# Recognition of a Mur ligase domain by a minibinder

The target was a Mur ligase C-terminal domain-containing protein from an Atribacteria bacterium, and the sequence shown may represent one domain of it.

Target sequence: MWSEIYYYIDFAHNYHGLESILQNLRSFASHNIITVFGHGGEKYNKVRVTIGEVIGTYSDYVVITADNPKSEDPVEIAQEIERGVKKTGKDYIIITDRVKAIEHALEKAEEGDILLIAGKGPENEQIYHNRVIHHNDEEVVRNILTGR

Starting binder, 63 residues: MSKYEEFEFDLRYLDKDGEFREVEFKGRVYKDSDGNTVLEASPVGDPNLSLSDFLKKVHELLQ

A model of the two together, with the target as the first chain:
Amino acid sequence: MWSEIYYYIDFAHNYHGLESILQNLRSFASHNIITVFGHGGEKYNKVRVTIGEVIGTYSDYVVITADNPKSEDPVEIAQEIERGVKKTGKDYIIITDRVKAIEHALEKAEEGDILLIAGKGPENEQIYHNRVIHHNDEEVVRNILTGR
Amino acid sequence: MSKYEEFEFDLRYLDKDGEFREVEFKGRVYKDSDGNTVLEASPVGDPNLSLSDFLKKVHELLQ
């Protein structure tokens, strides 16, 4: 049963909240921590390397994806985060399709692992340059767990 | 002048009934006397419960 994986969805836009969650999860995790994270476009992009360092430091595996890229290229945002993750030496992948990123993370997860899906929390949309699509992290997880 | 920054975040976790539960947190970040960055956070409704203790309780309930 997928309930043997510990699922957390985080709505922290700055790295202090994310770092707090990850530090505390790491302190008692008996298995792997897998983090799915993307950063929004039109935000302070200099922090992205720092965020990448944080998620790489405290995770066992990182899935870098999209949040709300807005006017920015989602691949370029992911690559800025990647530069931070690379400094930690931690294994990672870039999957800019957020549904596929969550699916990949769930496929990697094993019993006892922690899956953290960070950045969007309760949001119901992804905002791109020329379109807005429906996306909710909780809904994606439910659909995967129920086979839908 | 205070030597700390405040921050907030919401955390959702999947409970054993298959429902996501949401808890709002308030935290602070500062440098201790050795220069180490310290992060502290608690549920808004329970400021004496650390994020560490909260997550441990959730983890125990899910087992």

The site comprised a target strand running from I5 to F11, a helical stretch from H16 to F28, and a second helical patch around E138 and R142. The binder laid its first strand alongside the target strand, its helix against target N24, L25 and F28, and its second strand against the patch.

Nothing here was measured, and every structure and effect is a prediction. Each step made substitutions in the running best, initially the starting binder, and was judged against it.

## Step 1: D10P

Binder D10, in the first strand, formed a backbone hydrogen bond with target F11. The model suggested that D10P left affinity far lower than before, and it was discarded.

The proline rested against target D10 without that bond, and binder F7 lost its contacts with target H16, G17 and S20. Proline has no amide hydrogen and restricts the backbone, which probably made it a poor fit for a paired strand.

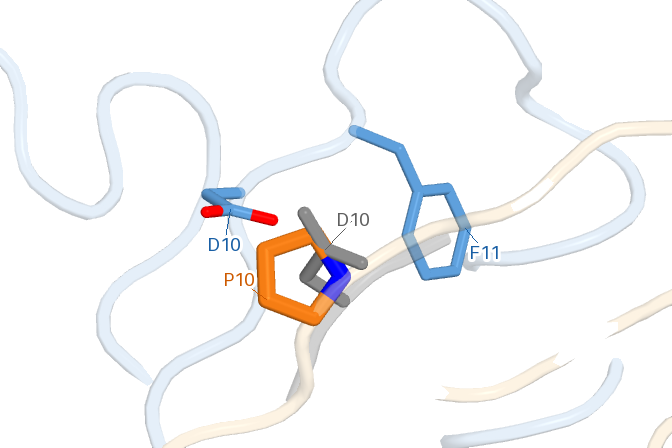
D10P beside target D10 and F11, with the old side chain gray, the new one orange and target residues blue. Only one of the repeated predictions is pictured each time, with dashes for its possible hydrogen bonds; some don't hold up in repeat predictions, and the text doesn't count them.

## Step 2: Q63S

Q63, the binder's last residue, only grazed target Y6. The predicted effect of Q63S on binding was neutral, and it was not kept.

Serine made the same marginal contact, while binder V58 settled against target Y8. The chain end apparently contributed little with either polar side chain.

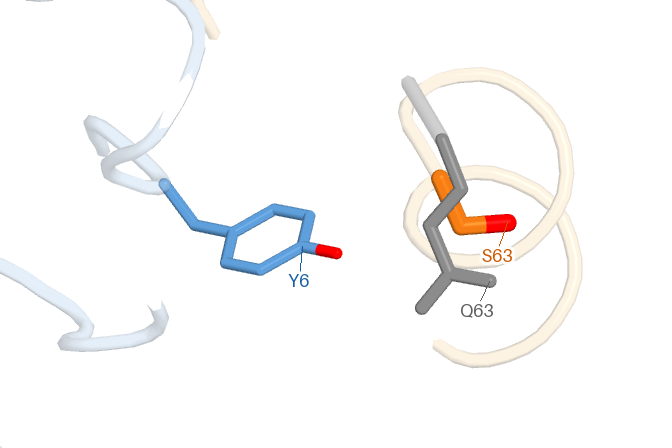
Q63S near target Y6.

## Step 3: D10K

D10K placed a long, positive side chain where binder D10 paired with the backbone of target F11. In the calculation, this was a loss for binding, and aspartate stayed.

Lysine merely brushed target I9 and D10, and the backbone bond disappeared, as did the salt bridge from binder E19 to target R142. As with proline, weakened pairing was a plausible cause, although why lysine should disturb it was unclear.

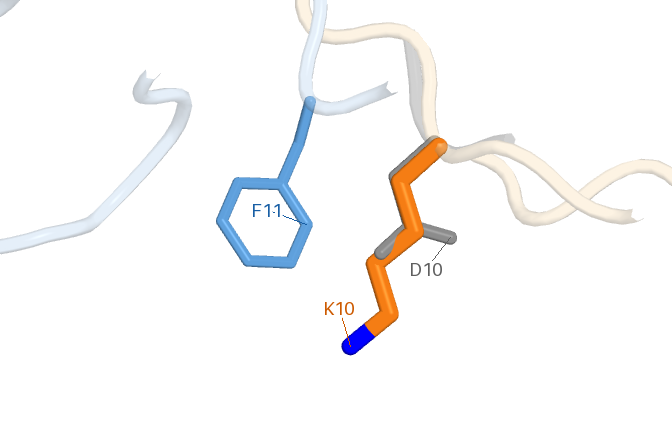
D10K beside target F11.

## Step 4: F20W

Binder F20, in the second strand, lay against target Y7, I9, E138 and V141. The model suggested that F20W left affinity about where it was, so phenylalanine remained.

Tryptophan touched the same residues, but binder G18 and E19 lost their polar links to target R142. The larger ring seemed to be accommodated without offering any net advantage.

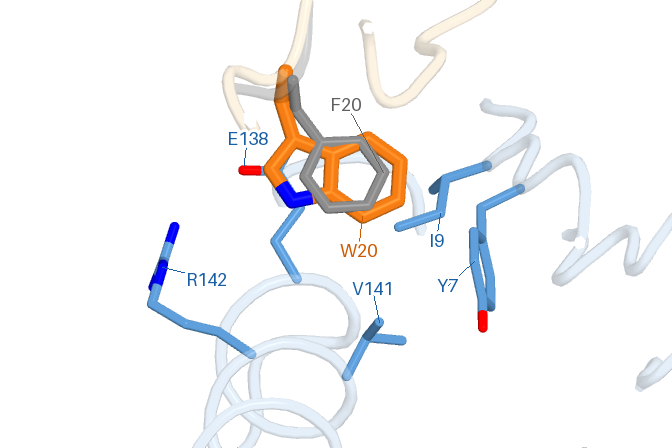
F20W among target Y7, I9, E138, V141 and R142.

## Step 5: V58Y

V58, in the binder helix, had only a slight contact with target Y8. The computed effect of V58Y on binding was a reduction, and it was rejected.

Tyrosine did reach target Y8, and binder F20 gained contact with target R142. These additions did not explain the decline, a reminder that more contact need not mean a better fit.

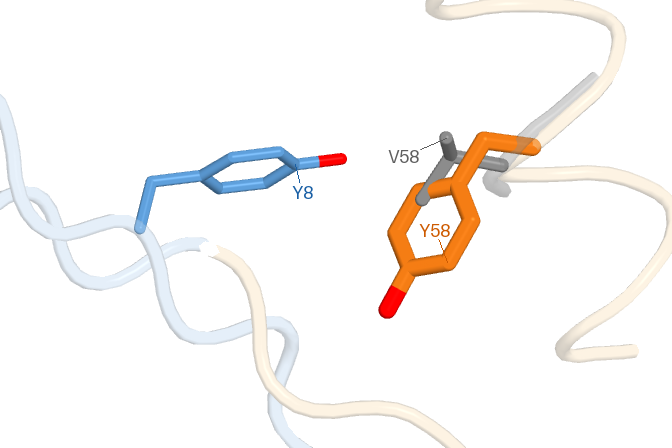
V58Y beside target Y8.

## Step 6: S2E/D10T

Binder S2, near the start of the chain, had no stable target contact, while D10 held the backbone bond to target F11. As modelled, S2E/D10T made little difference to binding, and neither substitution was retained.

Glutamate stayed clear of the target, and threonine, which is well suited to strands, preserved the bond. Taken with proline and lysine, this suggested that pairing mattered more at binder position 10 than negative charge, although threonine was not tested alone.

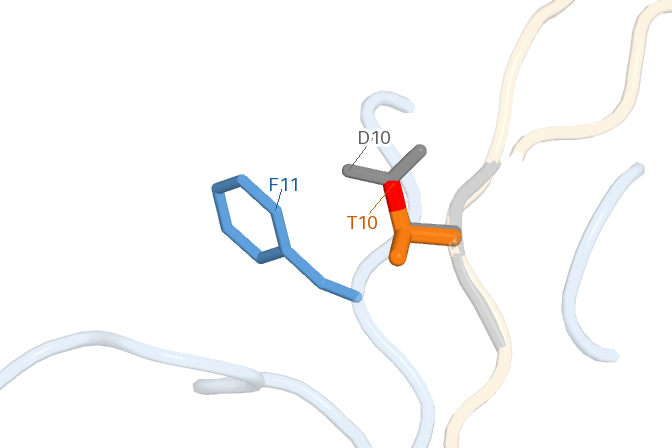
D10T beside target F11.

## Step 7: F7Y/S52H

Binder F7, in the first strand, covered target H16, G17 and S20, and binder S52, in the helix, made a hydrogen bond involving backbone with target N24. The model suggested that F7Y/S52H left affinity higher than before, and this design became the running best.

Tyrosine kept the ring contacts and added a hydrogen bond to target S20, while histidine bonded to target S27. Binder V58 gained contact with target Y8, and binder K56 left target F28. Both new side chains plausibly suited the polar groups along the target helix, but their contributions could not be separated.

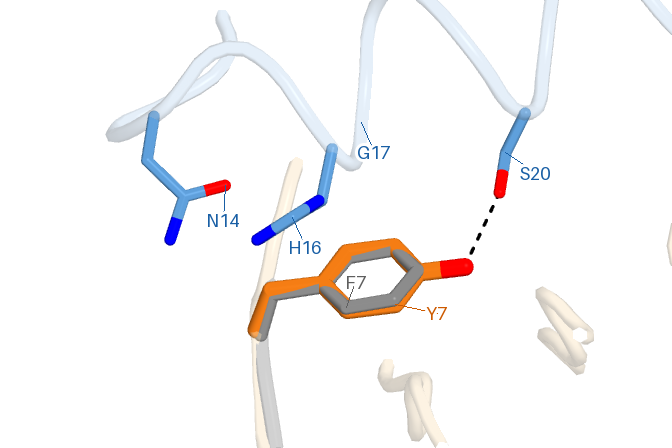
F7Y near target N14, H16, G17 and S20.

## Step 8: Y13K

Binder Y13, in the first strand, rested on target Y8. The predicted effect of Y13K on binding was a severe reduction, and it was discarded.

The complex could no longer be placed with confidence, so no new contacts could be assigned. The aromatic ring may have braced the paired strands in a way that a flexible, charged chain could not.

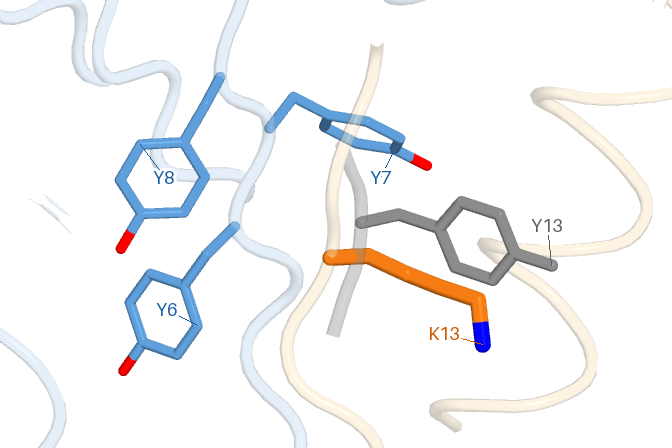
Y13K with target Y6, Y7 and Y8.

## Step 9: L62Q

L62, near the end of the binder helix, leaned against target Y6. In the prediction, L62Q was a loss for binding, and leucine was retained.

Glutamine touched target E4 instead. The strand pairing also slipped, with binder D10 bonding to target I9 in place of F11. Losing a nonpolar contact may have loosened the alignment of the whole edge.

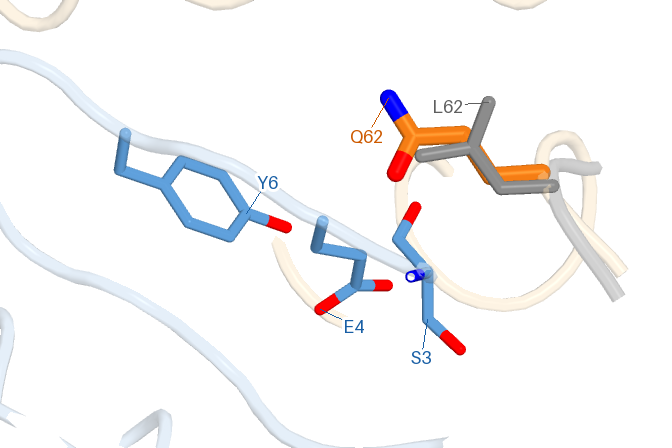
L62Q near target S3, E4 and Y6.

## Step 10: L11E

Binder L11, midway along the first strand, sat among target Y8, D10 and I21. The model suggested that L11E left affinity much lower than before, and it was rejected.

Of those partners, glutamate kept only I21, and binder V58 also lost contact with target Y8. A carboxylate was probably costly to bury in this largely nonpolar space, particularly near the like charge of target D10.

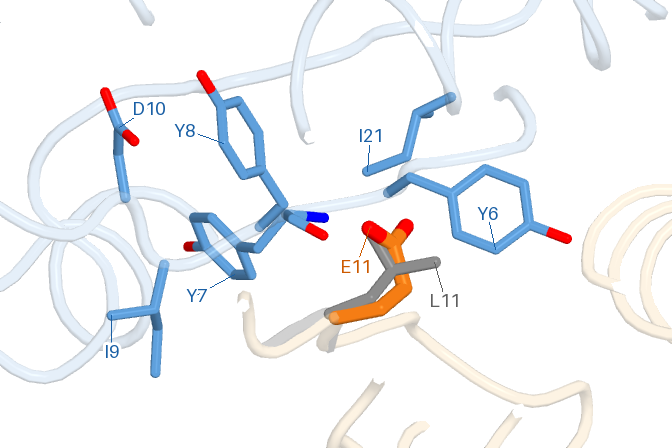
L11E among target Y6, Y7, Y8, I9, D10 and I21.

## Step 11: L11Y

L11Y put an aromatic ring where binder L11 met target Y8, D10 and I21. Its computed effect on binding was a reduction, and the running best was unchanged.

Tyrosine contacted target Y6, Y7 and I21, but the backbone bonds from binder D10 to target F11 and from binder R12 to target I9 were lost. The ring probably displaced the paired strands. Together with glutamate, it suggested that the position needed both nonpolar character and moderate size.

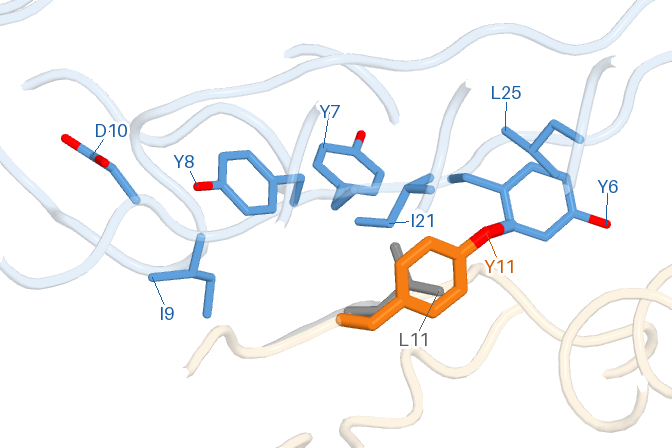
L11Y among target Y6, Y7, Y8, D10, I21 and L25.

## Step 12: E5D/E8P

Both positions lay in the binder's first strand, where E5 skimmed target H16 and E8 skimmed target A12 and H13. As calculated, E5D/E8P was a loss for binding, and both glutamates stayed.

Neither new residue held a lasting contact, and binder Y7, between them, lost target H16 and its hydrogen bond to target S20. Proline may have distorted the strand, but a contribution from the shorter aspartate could not be excluded.

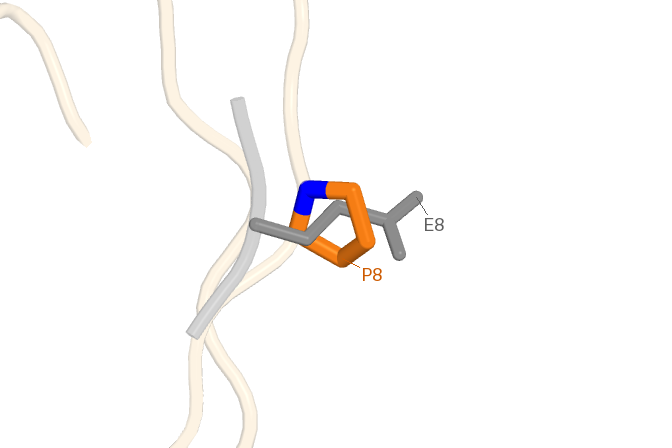
E8P, with the old binder laid onto the new pose and no target residue close enough to be drawn.

## Step 13: L14F

Binder L14, toward the end of the first strand, met target Y7 through both packing and a backbone hydrogen bond. The model suggested that L14F left affinity far lower than before, and it was not kept.

The binder shifted on the target. Phenylalanine lay among target Y6, Y8, E138, V141 and R142 without the backbone bond, while binder Y7 lost target H16 and S20. Accommodating the ring at one end of the strand apparently cost contacts at the other.

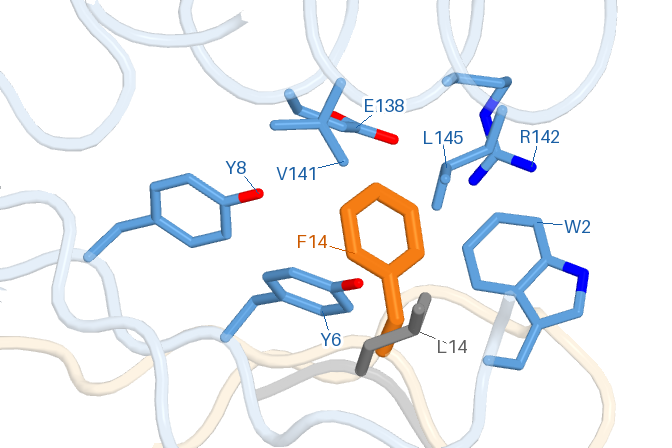
L14F among target W2, Y6, Y8, E138, V141, R142 and L145.

## Step 14: Y7H

Binder Y7 covered target H16, G17 and S20 and was hydrogen-bonded to S20. The predicted effect of Y7H on binding was a reduction, so tyrosine remained.

Histidine bonded to target N14 but gave up the packing against the helix. Binder F9 and L11 also lost target G17 and I21, respectively. The smaller, more polar ring probably covered this surface less well than tyrosine or phenylalanine.

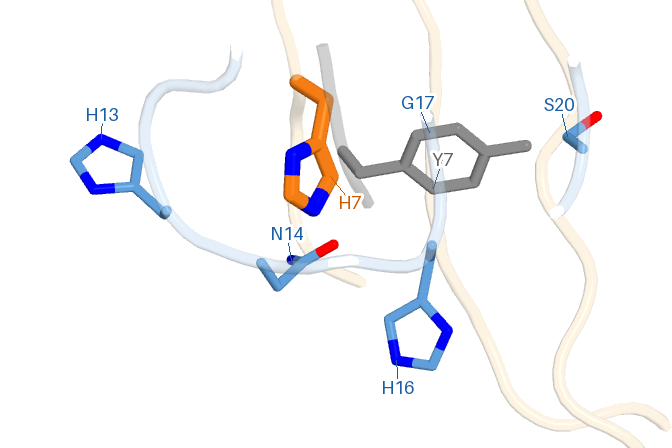
Y7H near target H13, N14, H16, G17 and S20.

## Step 15: L55M

L55, in the binder helix, was surrounded by target Y8, N24, L25 and F28. In the model, L55M was a gain for binding, and it joined F7Y/S52H in the running best.

Methionine kept target N24, L25 and F28 and exchanged Y8 for I21. The strand register moved as well, so that binder D10 paired with target D10 instead of F11, and binder F9 gained target I9 and F11. The flexible, unbranched side chain may have fitted the target helix better, although the benefit could also have come from the realignment.

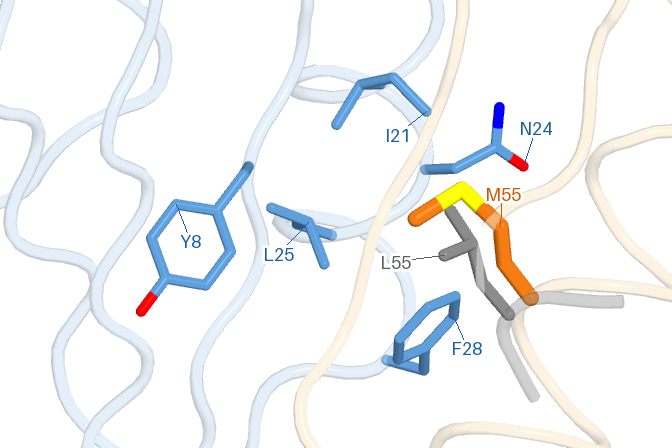
L55M among target Y8, I21, N24, L25 and F28.

## Step 16: F20I

In the realigned complex, binder F20 touched target Y8, E138 and R142. The model suggested that F20I left affinity higher than before, and it was carried forward.

Isoleucine retained only target E138, and binder H59 lost target I114, so the contacts did not explain the gain. A branched residue may have suited the binder strand. With the earlier tryptophan result, this suggested that aromatic bulk brought no benefit here.

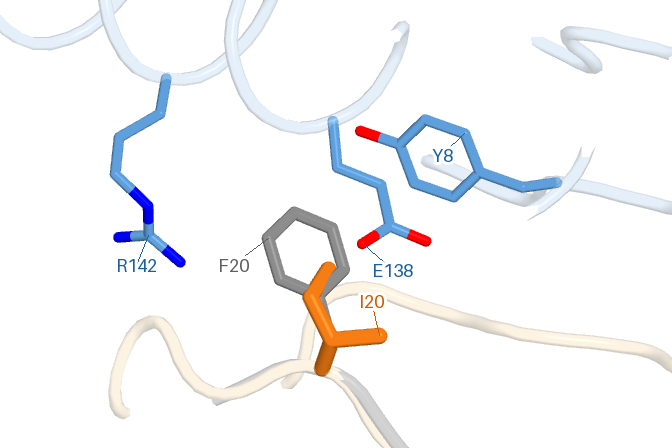
F20I near target Y8, E138 and R142.

## Step 17: E6K/L11E

In the binder's first strand, E6 lightly touched target N14, and L11 now lay against target Y7 and I21. The computed effect of E6K/L11E on binding was a large reduction, and the pair was discarded.

No reliable arrangement of the complex emerged. L11E had already been strongly unfavorable alone, making burial of its charge the likely cause, while the effect of E6K remained unknown.

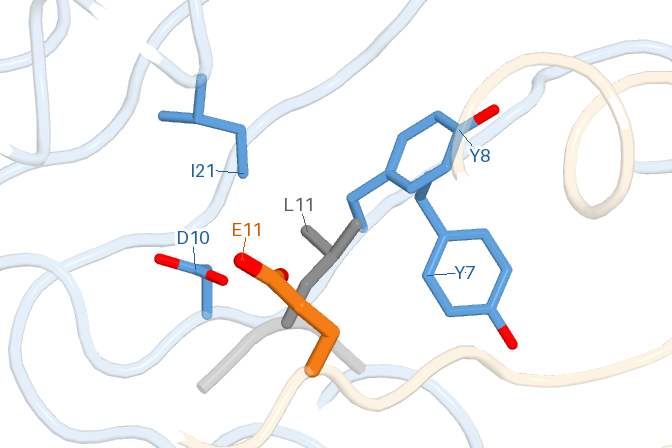
L11E with target Y7, Y8, D10 and I21.

## Step 18: V29P

Binder V29, in the second strand, rested against target H16. As predicted, V29P was a major loss for binding, and valine stayed.

Proline still touched H16, but the hydrogen bonds from binder E5 to target N14 and from binder Y7 to target S20 disappeared. It probably disturbed the binder's own sheet, which positioned those residues.

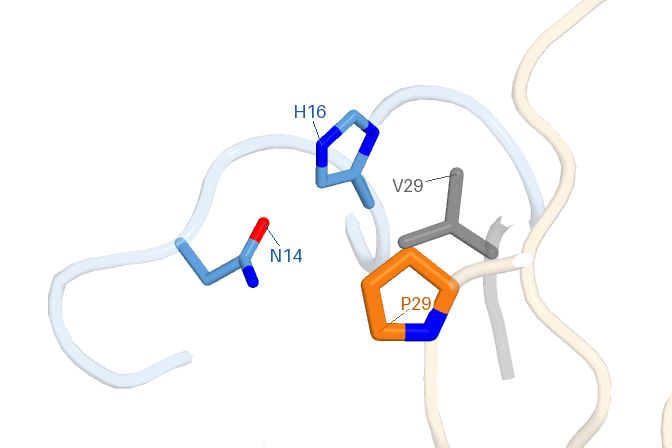
V29P near target N14 and H16.

## The resulting design

The best design overall came from step 16 and carried F7Y/F20I/S52H/L55M. It was predicted to bind far better than the starting binder, with a confidently modelled interface.

Final sequence: MSKYEEYEFDLRYLDKDGEIREVEFKGRVYKDSDGNTVLEASPVGDPNLSLHDFMKKVHELLQ

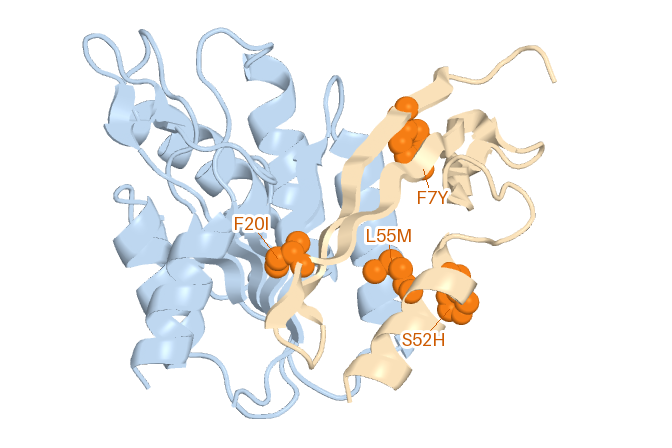
The whole final complex, with the target pale blue, the binder pale orange and side chains that differ from the start shown as orange spheres.

## What the target wants from a binder

The predictions favored a regular strand paired with the target's own. In the final model, binder D10, R12 and L14 made backbone bonds with target D10, Y8 and Y6, respectively, and R12 also formed a salt bridge with target E138. Along this strand, the preferred side chains were a medium-sized nonpolar residue at position 11, against target Y7 and I21, an aromatic ring at 13 and leucine at 14. Binder F9 added nonpolar packing but was never varied.

Against the target helix, the models favored tyrosine at binder position 7, covering H16 and G17 and bonding to S20, together with histidine at 52, which finally bonded to target N24. They preferred flexible methionine at 55, among target I21, N24, L25 and F28. Aliphatic residues served best at the margins: isoleucine at binder position 20, valine at 29 and 58, and leucine at 62.

The predictions argued against proline in the binder strands, charge at position 11, lysine at 10 or 13, histidine at 7, glutamine at 62, and aromatic bulk at 11, 14 or 58. On this target, side chains that preserved the strand pairing and the nonpolar core generally fared better than those that simply reached more surface.